User: What surface does this minibinder cover on its target, a DNA alkylation repair protein from Paenibacillaceae?

Target sequence: MNNQPYYCPSCRSNRYKFKQVITYTQPFYKDAVTGEVVERMEPELVHEPEAVIQCQVCGFEGNELRFIKQAEREPRR

Starting binder: QPASRAAAGRLLIWNLWRVRIPLDFDDGTVEIPPRDGAREFRSSFRFSGLSREALERAIARHISEATLRFARQ

Predicted structure:
């Protein structure tokens, strides 16, 4: 569900050129001497309390609310 | 203790993967950019009809495959 208009706070782009950025962490062990990966664990999603949005025009990232508030400041709906 | 301190002779390291996903679609393309300038592992895949949980698992699996091919940059 995304009928929320977004504007980029940096470049003011608005044409649905936005993606969500989610972060995974992947723990692994390396041998301290050889640098070889000796054990790799499953990636885990990092919990983020607010969605992180990236403008695909200029690369600006921020919490979703910033993009929504920028759209509310724009002259049209 | 530092997170990199581990059992004898091993270091525990965390890679971070910042994955871009479409906002509102049942389908689309997931983009997994390369870690720190390793352009050869720029990866993407299309998905269709996945629940959010299934998408998250598919992403984790894709990262696991990428790190096998990108073992020691």
């Amino acid at each position: 569900m995304n009928n929320q208009p977004y504007y980029c706070p940096s470049c003011r782009s608005n044409r649905y050129k936005f993606k969500q950025v989610i972060t995974y962490t992947q723990p692994f062990y390396k041998d301290a001497v050889t640098g070889e990966v000796v054990e790799r664990m499953e990636p885990e999603l990092v919990h983020e309390p607010e969605a992180v949005i990236q403008c695909q025009v200029c690369g600006f990232e921020g919490n979703e609310l910033r993009f929504i508030k920028q759209a509310e400041r724009e002259p049209r709906r | 203790q530092p997170a990199s301190r581990a059992a004898a002779g091993r270091l525990l390291i965390w890679n971070l993967w910042r994955v871009r996903i479409p906002l509102d679609f049942d389908d689309g393309t997931v983009e997994i950019p390369p870690r720190d300038g390793a352009r050869e592992f720029r990866s993407s895949f299309r998905f269709s009809g996945l629940s959010r949980e299934a998408l998250e698992r598919a992403i984790a699996r894709h990262i696991s495959e990428a790190t096998l091919r990108f073992a020691r940059q």

Expert: It covers an exposed strand edge, roughly target Gln20 to Ala32. The binder's second strand pairs with that edge through backbone hydrogen bonds, while its helix lies against target Tyr24, Arg40, Pro43 and Leu45. All structures and binding effects here are computed, not measured.

User: For the first trial, can I order the binder mutation E56V without worrying about losing binding?

Expert: Yes, predicted binding holds steady. Binder Glu56, in the helix, rests against target Leu45 and makes a backbone hydrogen bond to target Tyr24. Valine keeps both and adds packing against that tyrosine, with no clear benefit. The starting binder remains the parent sequence, which changes only when a mutation improves on it.

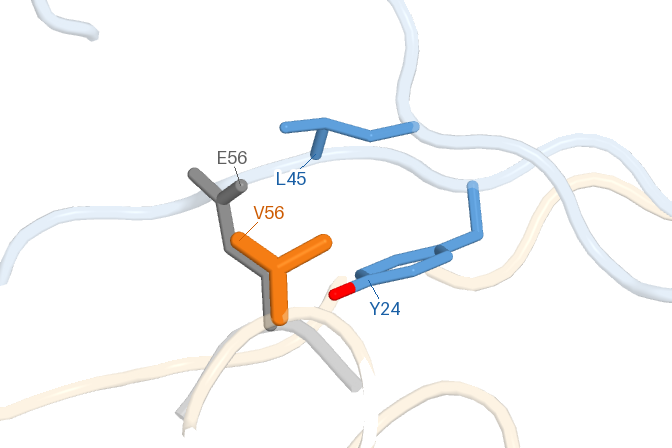
E56V is shown with the old side chain in gray, the new one in orange, and target Tyr24 and Leu45 in blue. Dashes in these pictures mark polar contacts in a single prediction; the text goes by what most predictions agree on, which may be fewer bonds.

User: Suppose I13R is introduced. What happens to binding?

Expert: It is predicted to improve. In the second strand, arginine keeps isoleucine's backbone pairing with target Phe28 and its packing against target Phe28 and Lys30. Arginine's long stem can stand in for a hydrophobic side chain, but the unchanged contacts don't explain the gain. I13R joins the parent sequence.

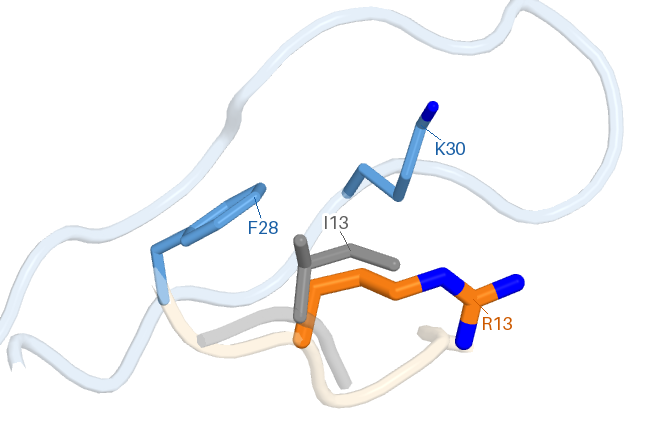
I13R is shown beside target Phe28 and Lys30.

User: Is binding preserved in the L23V variant?

Expert: Yes, essentially preserved in the prediction. Binder Leu23, late in the second strand, touches target Tyr6, Phe18, Lys19 and Gln20. The smaller valine instead meets target Ile22 and pairs with the Gln20 backbone. The binder shifts, trading contacts elsewhere too, and the mutation is not kept.

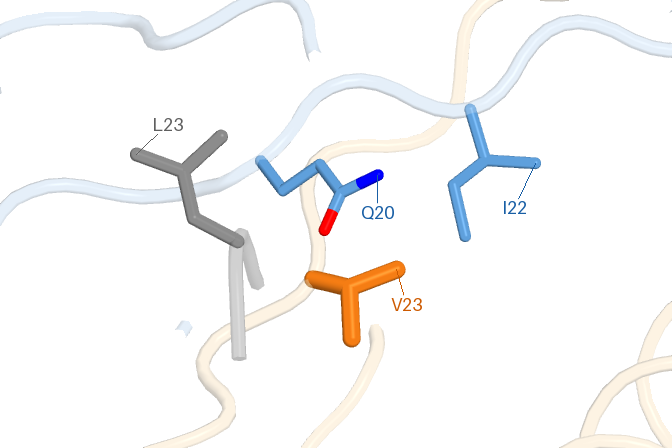
L23V is shown with target Gln20 and Ile22, the old binder overlaid on the new pose.

User: Give a verdict on L68A: tighter, looser, or the same?

Expert: Much looser, as modelled. Binder Leu68 has no stable target contact in this parent sequence, nor does alanine, yet the binder sits differently. Leucine's bulk may help position the helix, though direct contacts offer no explanation.

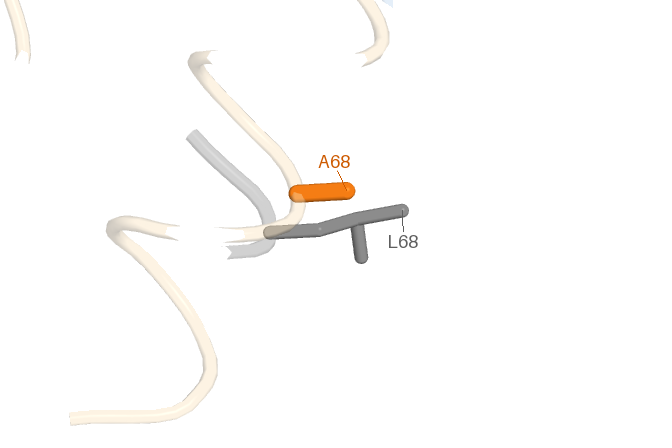
L68A is shown with the old binder overlaid on the new pose and no target residue close enough to draw.

User: Does R18I make this a better binder?

Expert: No, it is predicted to be worse. Binder Arg18, in the second strand, lies against target Val21 and forms a salt bridge with target Glu61. Isoleucine only grazes target Val21, Ile22 and Thr23, so lost charge and reach are plausible causes.

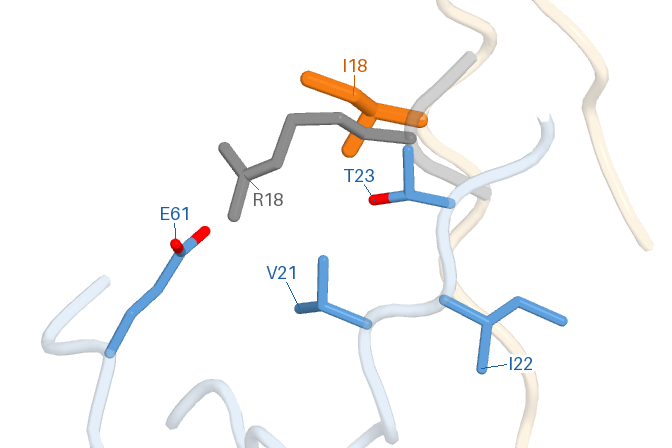
R18I is shown with target Val21, Ile22, Thr23 and Glu61.

User: If I drop R18Q from the panel, would I miss a better binder?

Expert: No, predicted binding declines. Glutamine also loses the salt bridge and only brushes the same target residues, while binder Leu16 loses contact with target Thr25. Polarity alone apparently cannot replace arginine here.

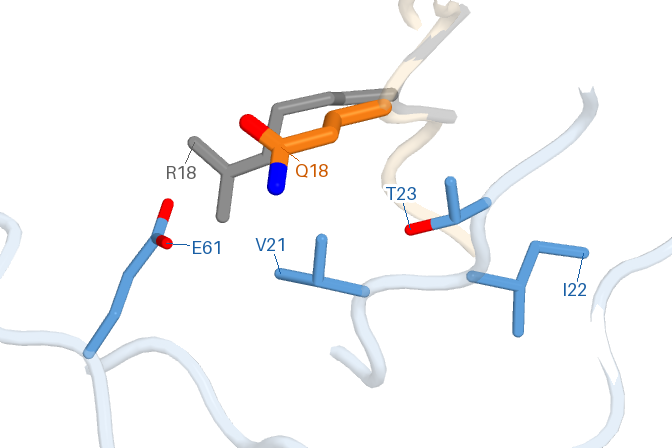
R18Q is shown with target Val21, Ile22, Thr23 and Glu61.

User: Can I order R20L without risking binding?

Expert: Yes, binding is expected to hold. In this parent sequence, binder Arg20 reaches from the second strand to touch and hydrogen-bond with target Gln54. Leucine rests against target Val21 instead, perhaps an even exchange of polar for hydrophobic contact. Arginine stays.

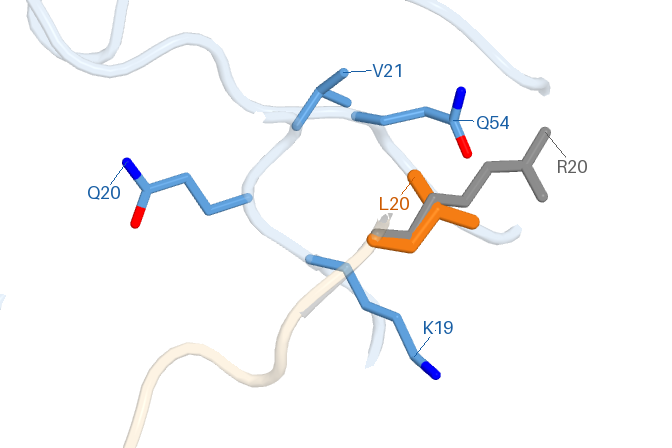
R20L is shown with target Lys19, Gln20, Val21 and Gln54.

User: Suppose the next trial introduces F25E. What happens?

Expert: Little change in binding is predicted. Neither phenylalanine nor glutamate holds a target contact from this binder loop, which may be why such a different side chain is tolerated. The parent sequence is unchanged.

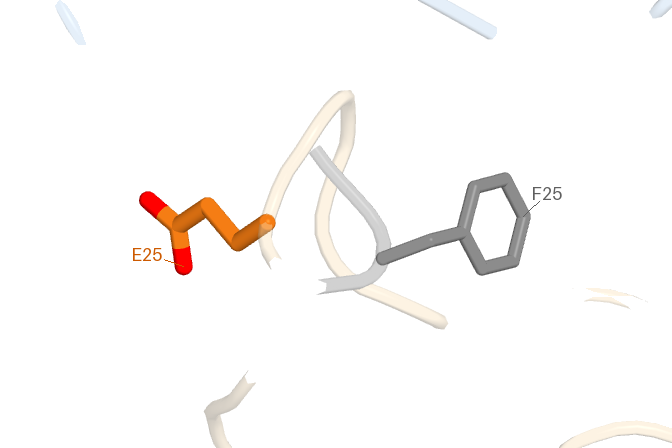
F25E is shown with the old binder overlaid on the new pose and no target residue in range.

User: Does the R10Y variant preserve binding?

Expert: Yes, computed binding is about the same. Binder Arg10, early in the second strand, touches target Tyr29 and Val38 and forms a salt bridge with target Glu39. Tyrosine loses the bridge but keeps the packing and extends it to target Asp31, possibly compensating. It is not carried forward.

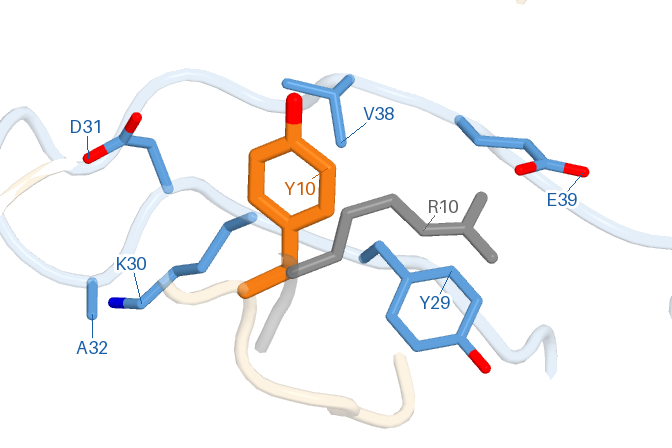
R10Y is shown with target residues including Tyr29, Asp31, Val38 and Glu39.

User: What is the verdict on E31D: tighter, looser, or the same?

Expert: Tighter, by prediction. Binder Glu31, in the third strand, forms a salt bridge with target Lys19, whereas the shorter aspartate has no lasting target contact. The binder shifts, bringing its Gln1, Pro2 and Arg5 onto target Tyr29. Binder Gly9 releases target Ala32, and binder Arg10 leaves target Tyr29 and Val38.

Relative to the starting design, the strand pairing is offset by two residues, so binder Asn15 pairs with target Phe28 instead of Gln26. The gain may come from the new placement. E31D joins I13R in the parent sequence.

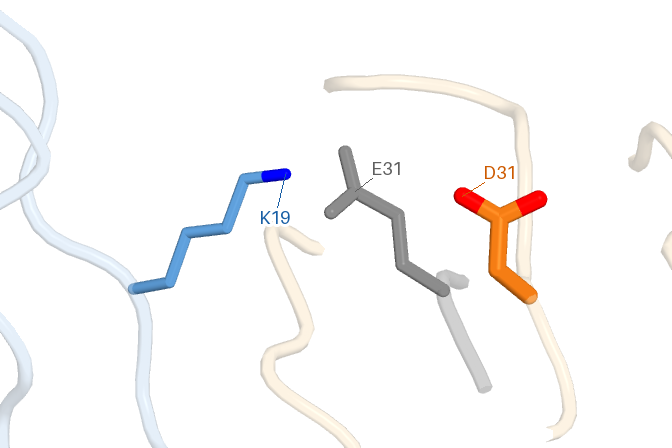
E31D is shown with target Lys19.

User: Does L16M improve the binder?

Expert: No, modelled binding weakens. Binder Leu16, in the second strand, now spans target Thr25 and Pro27. Methionine keeps only the threonine contact, and binder Arg35 loses target Phe28. Leucine's branched shape may fit this patch better.

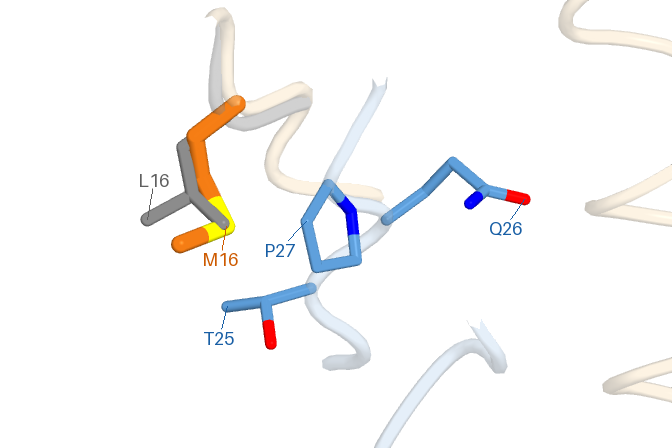
L16M is shown with target Thr25, Gln26 and Pro27.

User: Would dropping I21V mean missing a better binder?

Expert: No, binding is predicted to decline. Binder Ile21, in the second strand, pairs with the backbone of target Ile22 and leans on target Tyr24. Valine pairs with target Gln20 instead and loses the tyrosine contact, while binder Pro22 and Leu23 also lose packing. Isoleucine's extra carbon may help hold the strand alignment.

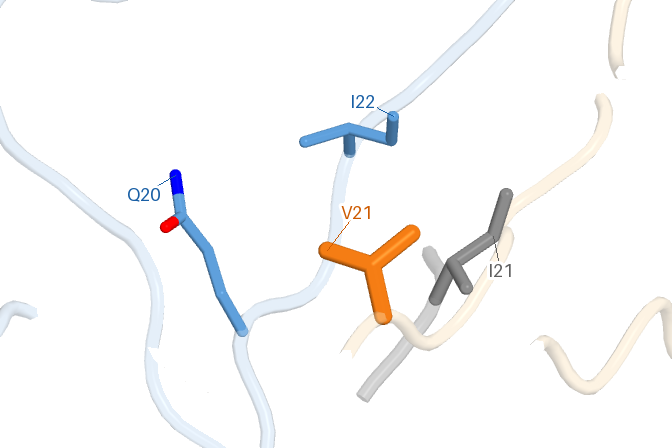
I21V is shown with target Gln20 and Ile22, the old binder overlaid on the new pose.

User: Can I order N15M without worrying about binding?

Expert: No, predicted binding drops sharply. Both side chains lie against target Phe28 and Lys30 from the second strand, and the backbone pairing survives. Elsewhere, binder Leu68 loses target Val37, while binder Asp24 and Phe25 gain contacts. The local contacts don't account for so large a loss.

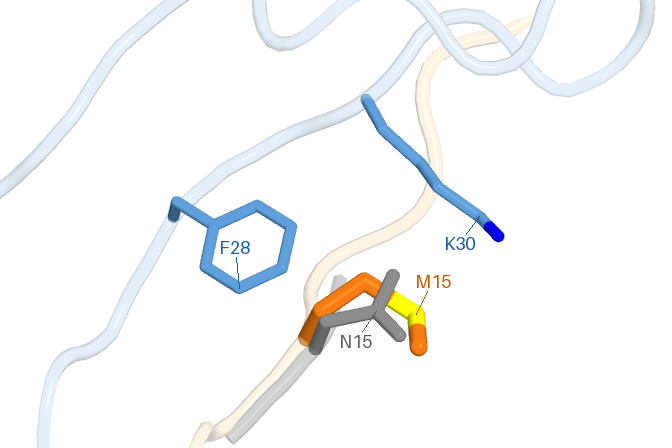
N15M is shown with target Phe28 and Lys30.

User: Suppose D26R goes in. How does binding respond?

Expert: It is expected to weaken. Neither residue holds a target contact from this loop, but the binder shifts. Its Gln1, Pro2 and Arg5 leave target Tyr29, and its Gly9 and Arg10 regain their earlier contacts. The charge reversal may indirectly disfavor the placement seen with E31D.

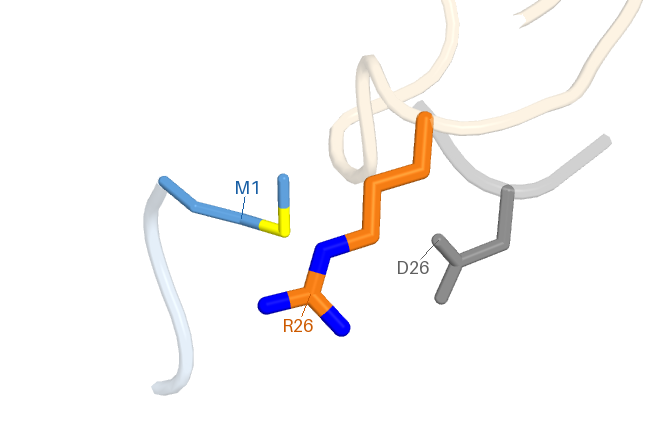
D26R is shown with target Met1, the old binder overlaid on the new pose.

User: Is binding preserved with S4R?

Expert: Yes, it is essentially unchanged in the prediction. Neither serine nor arginine engages the target consistently from this spot in the first strand, so the added charge seems to have little to act on. Serine stays.

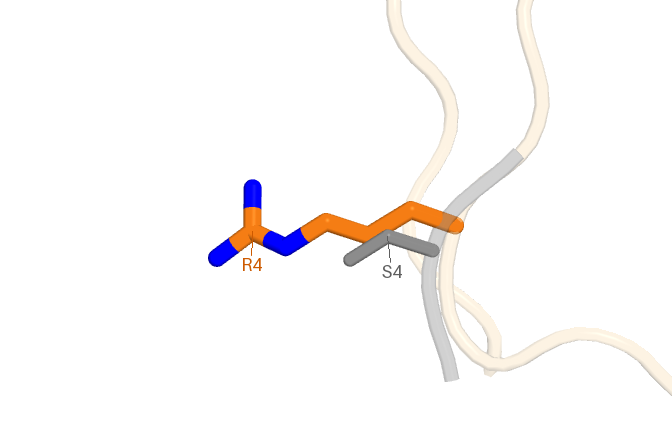
S4R is shown with no target residue close enough to draw.

User: Your verdict on E56D: tighter, looser, or the same?

Expert: Far looser, as computed. Aspartate hydrogen-bonds to target Tyr24 but loses glutamate's packing against target Leu45, and farther along the helix binder Ala71 loses target Val37. Valine keeps the Leu45 contact and is tolerated in the starting design, suggesting that nonpolar contact matters more here than charge.

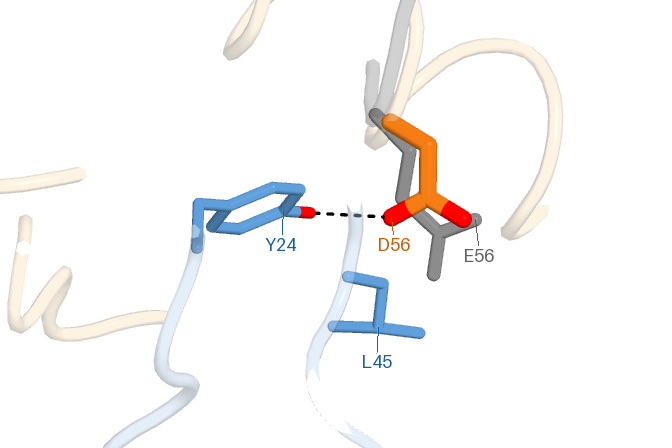
E56D is shown with target Tyr24 and Leu45.

User: Does R52Y make a better binder?

Expert: No, a much worse one by prediction. Binder Arg52, in the helix, only skims target Gln20, and tyrosine finds no regular partner. Binder Trp17 and Phe25 gain contacts, but binder Ser64 loses its hydrogen bond to target Arg40, and binder Arg35 and Thr67 leave target Phe28. The harm may be indirect, through how the helix sits.

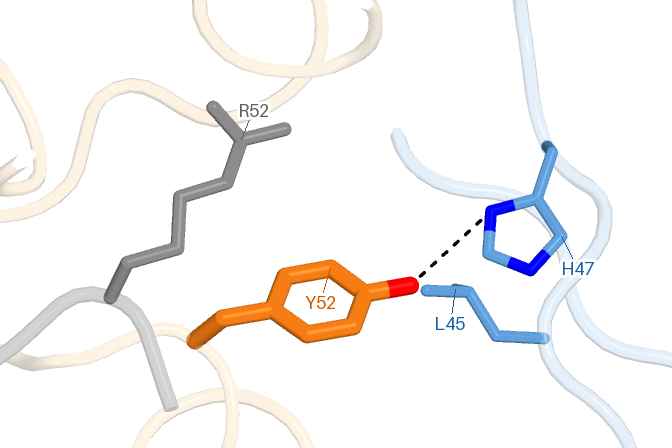
R52Y is shown with target Leu45 and His47, the old binder overlaid on the new pose.

User: If I leave out R20M, am I missing a better binder?

Expert: No, expected binding falls. In the current parent sequence, binder Arg20 touches target Val21 and forms a salt bridge with target Glu61. Methionine meets target Lys19 instead, and the binder shifts, losing its N-terminal contacts with target Tyr29. Leucine may be tolerated in the earlier trial because Arg20 has no such bridge to lose there.

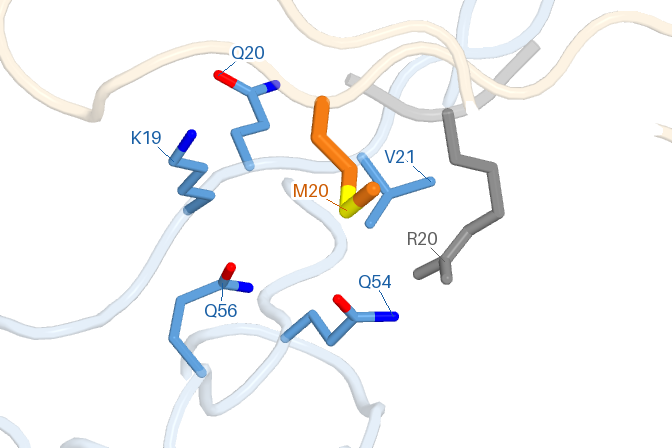
R20M is shown with target residues including Lys19, Val21 and Gln54, the old binder overlaid on the new pose.

User: Can I order R18E without fear of losing binding?

Expert: No, a large drop is predicted. Binder Arg18 now only brushes target Tyr24 and Thr25, but glutamate ends up near target Glu61, in a shifted pose lacking the N-terminal contacts with target Tyr29. Repulsion between the two acids plausibly adds to the cost of removing arginine.

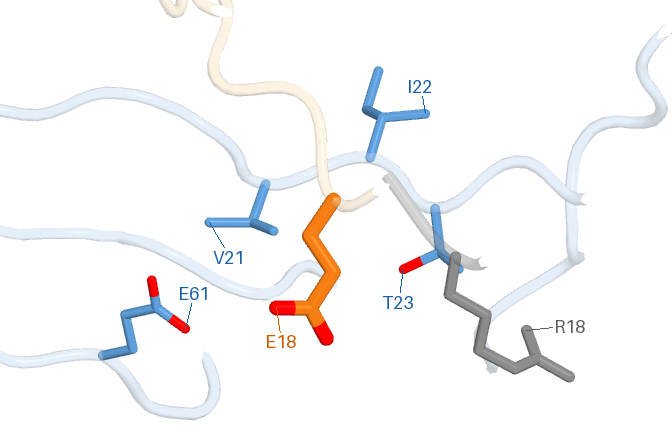
R18E is shown with target Val21, Ile22, Thr23 and Glu61, the old binder overlaid on the new pose.

User: Which design is best overall?

Expert: The one carrying I13R and E31D. Its predicted binding is far better than the starting design's, and its interface is modelled with confidence.

Final binder: QPASRAAAGRLLRWNLWRVRIPLDFDDGTVDIPPRDGAREFRSSFRFSGLSREALERAIARHISEATLRFARQ

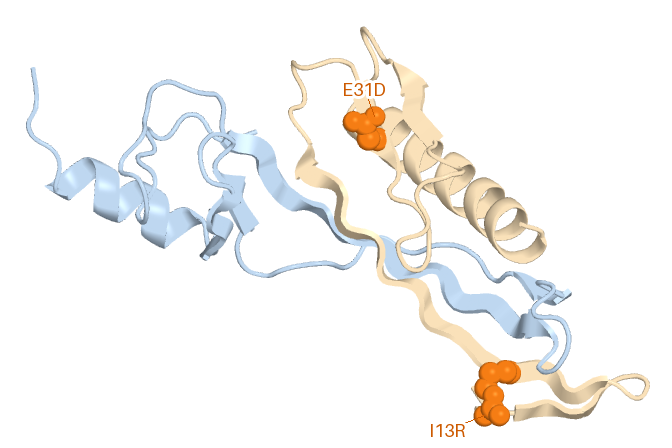
The final complex is shown with the target in pale blue, the binder in pale orange, and the I13R and E31D side chains as orange spheres.

User: What does this target want from a binder?

Expert: The predictions favor a strand paired along target Gln20 to Ala32, with the binder's N-terminus against target Tyr29. On that binder strand, they prefer arginine at 13, asparagine at 15, and the branched hydrophobic Leu16 and Ile21, which meet target Pro27 and Tyr24 respectively. They also favor arginine at binder positions 18 and 20, either of which can pair with target Glu61, depending on the alignment.

The helix covers target Tyr24, Val37, Arg40 and Pro43, and binder position 56 appears to need a side chain that packs against target Leu45. Binder Asp26, Asp31, Arg52 and Leu68 are favored too, possibly for their influence on placement. Binder positions 4, 10, 23 and 25 each tolerate the one substitution tried.

The predictions argue against placing an acid near target Glu61, shortening binder Ile21 or Leu68, putting aspartate at binder position 56, and using methionine at binder positions 15, 16 or 20.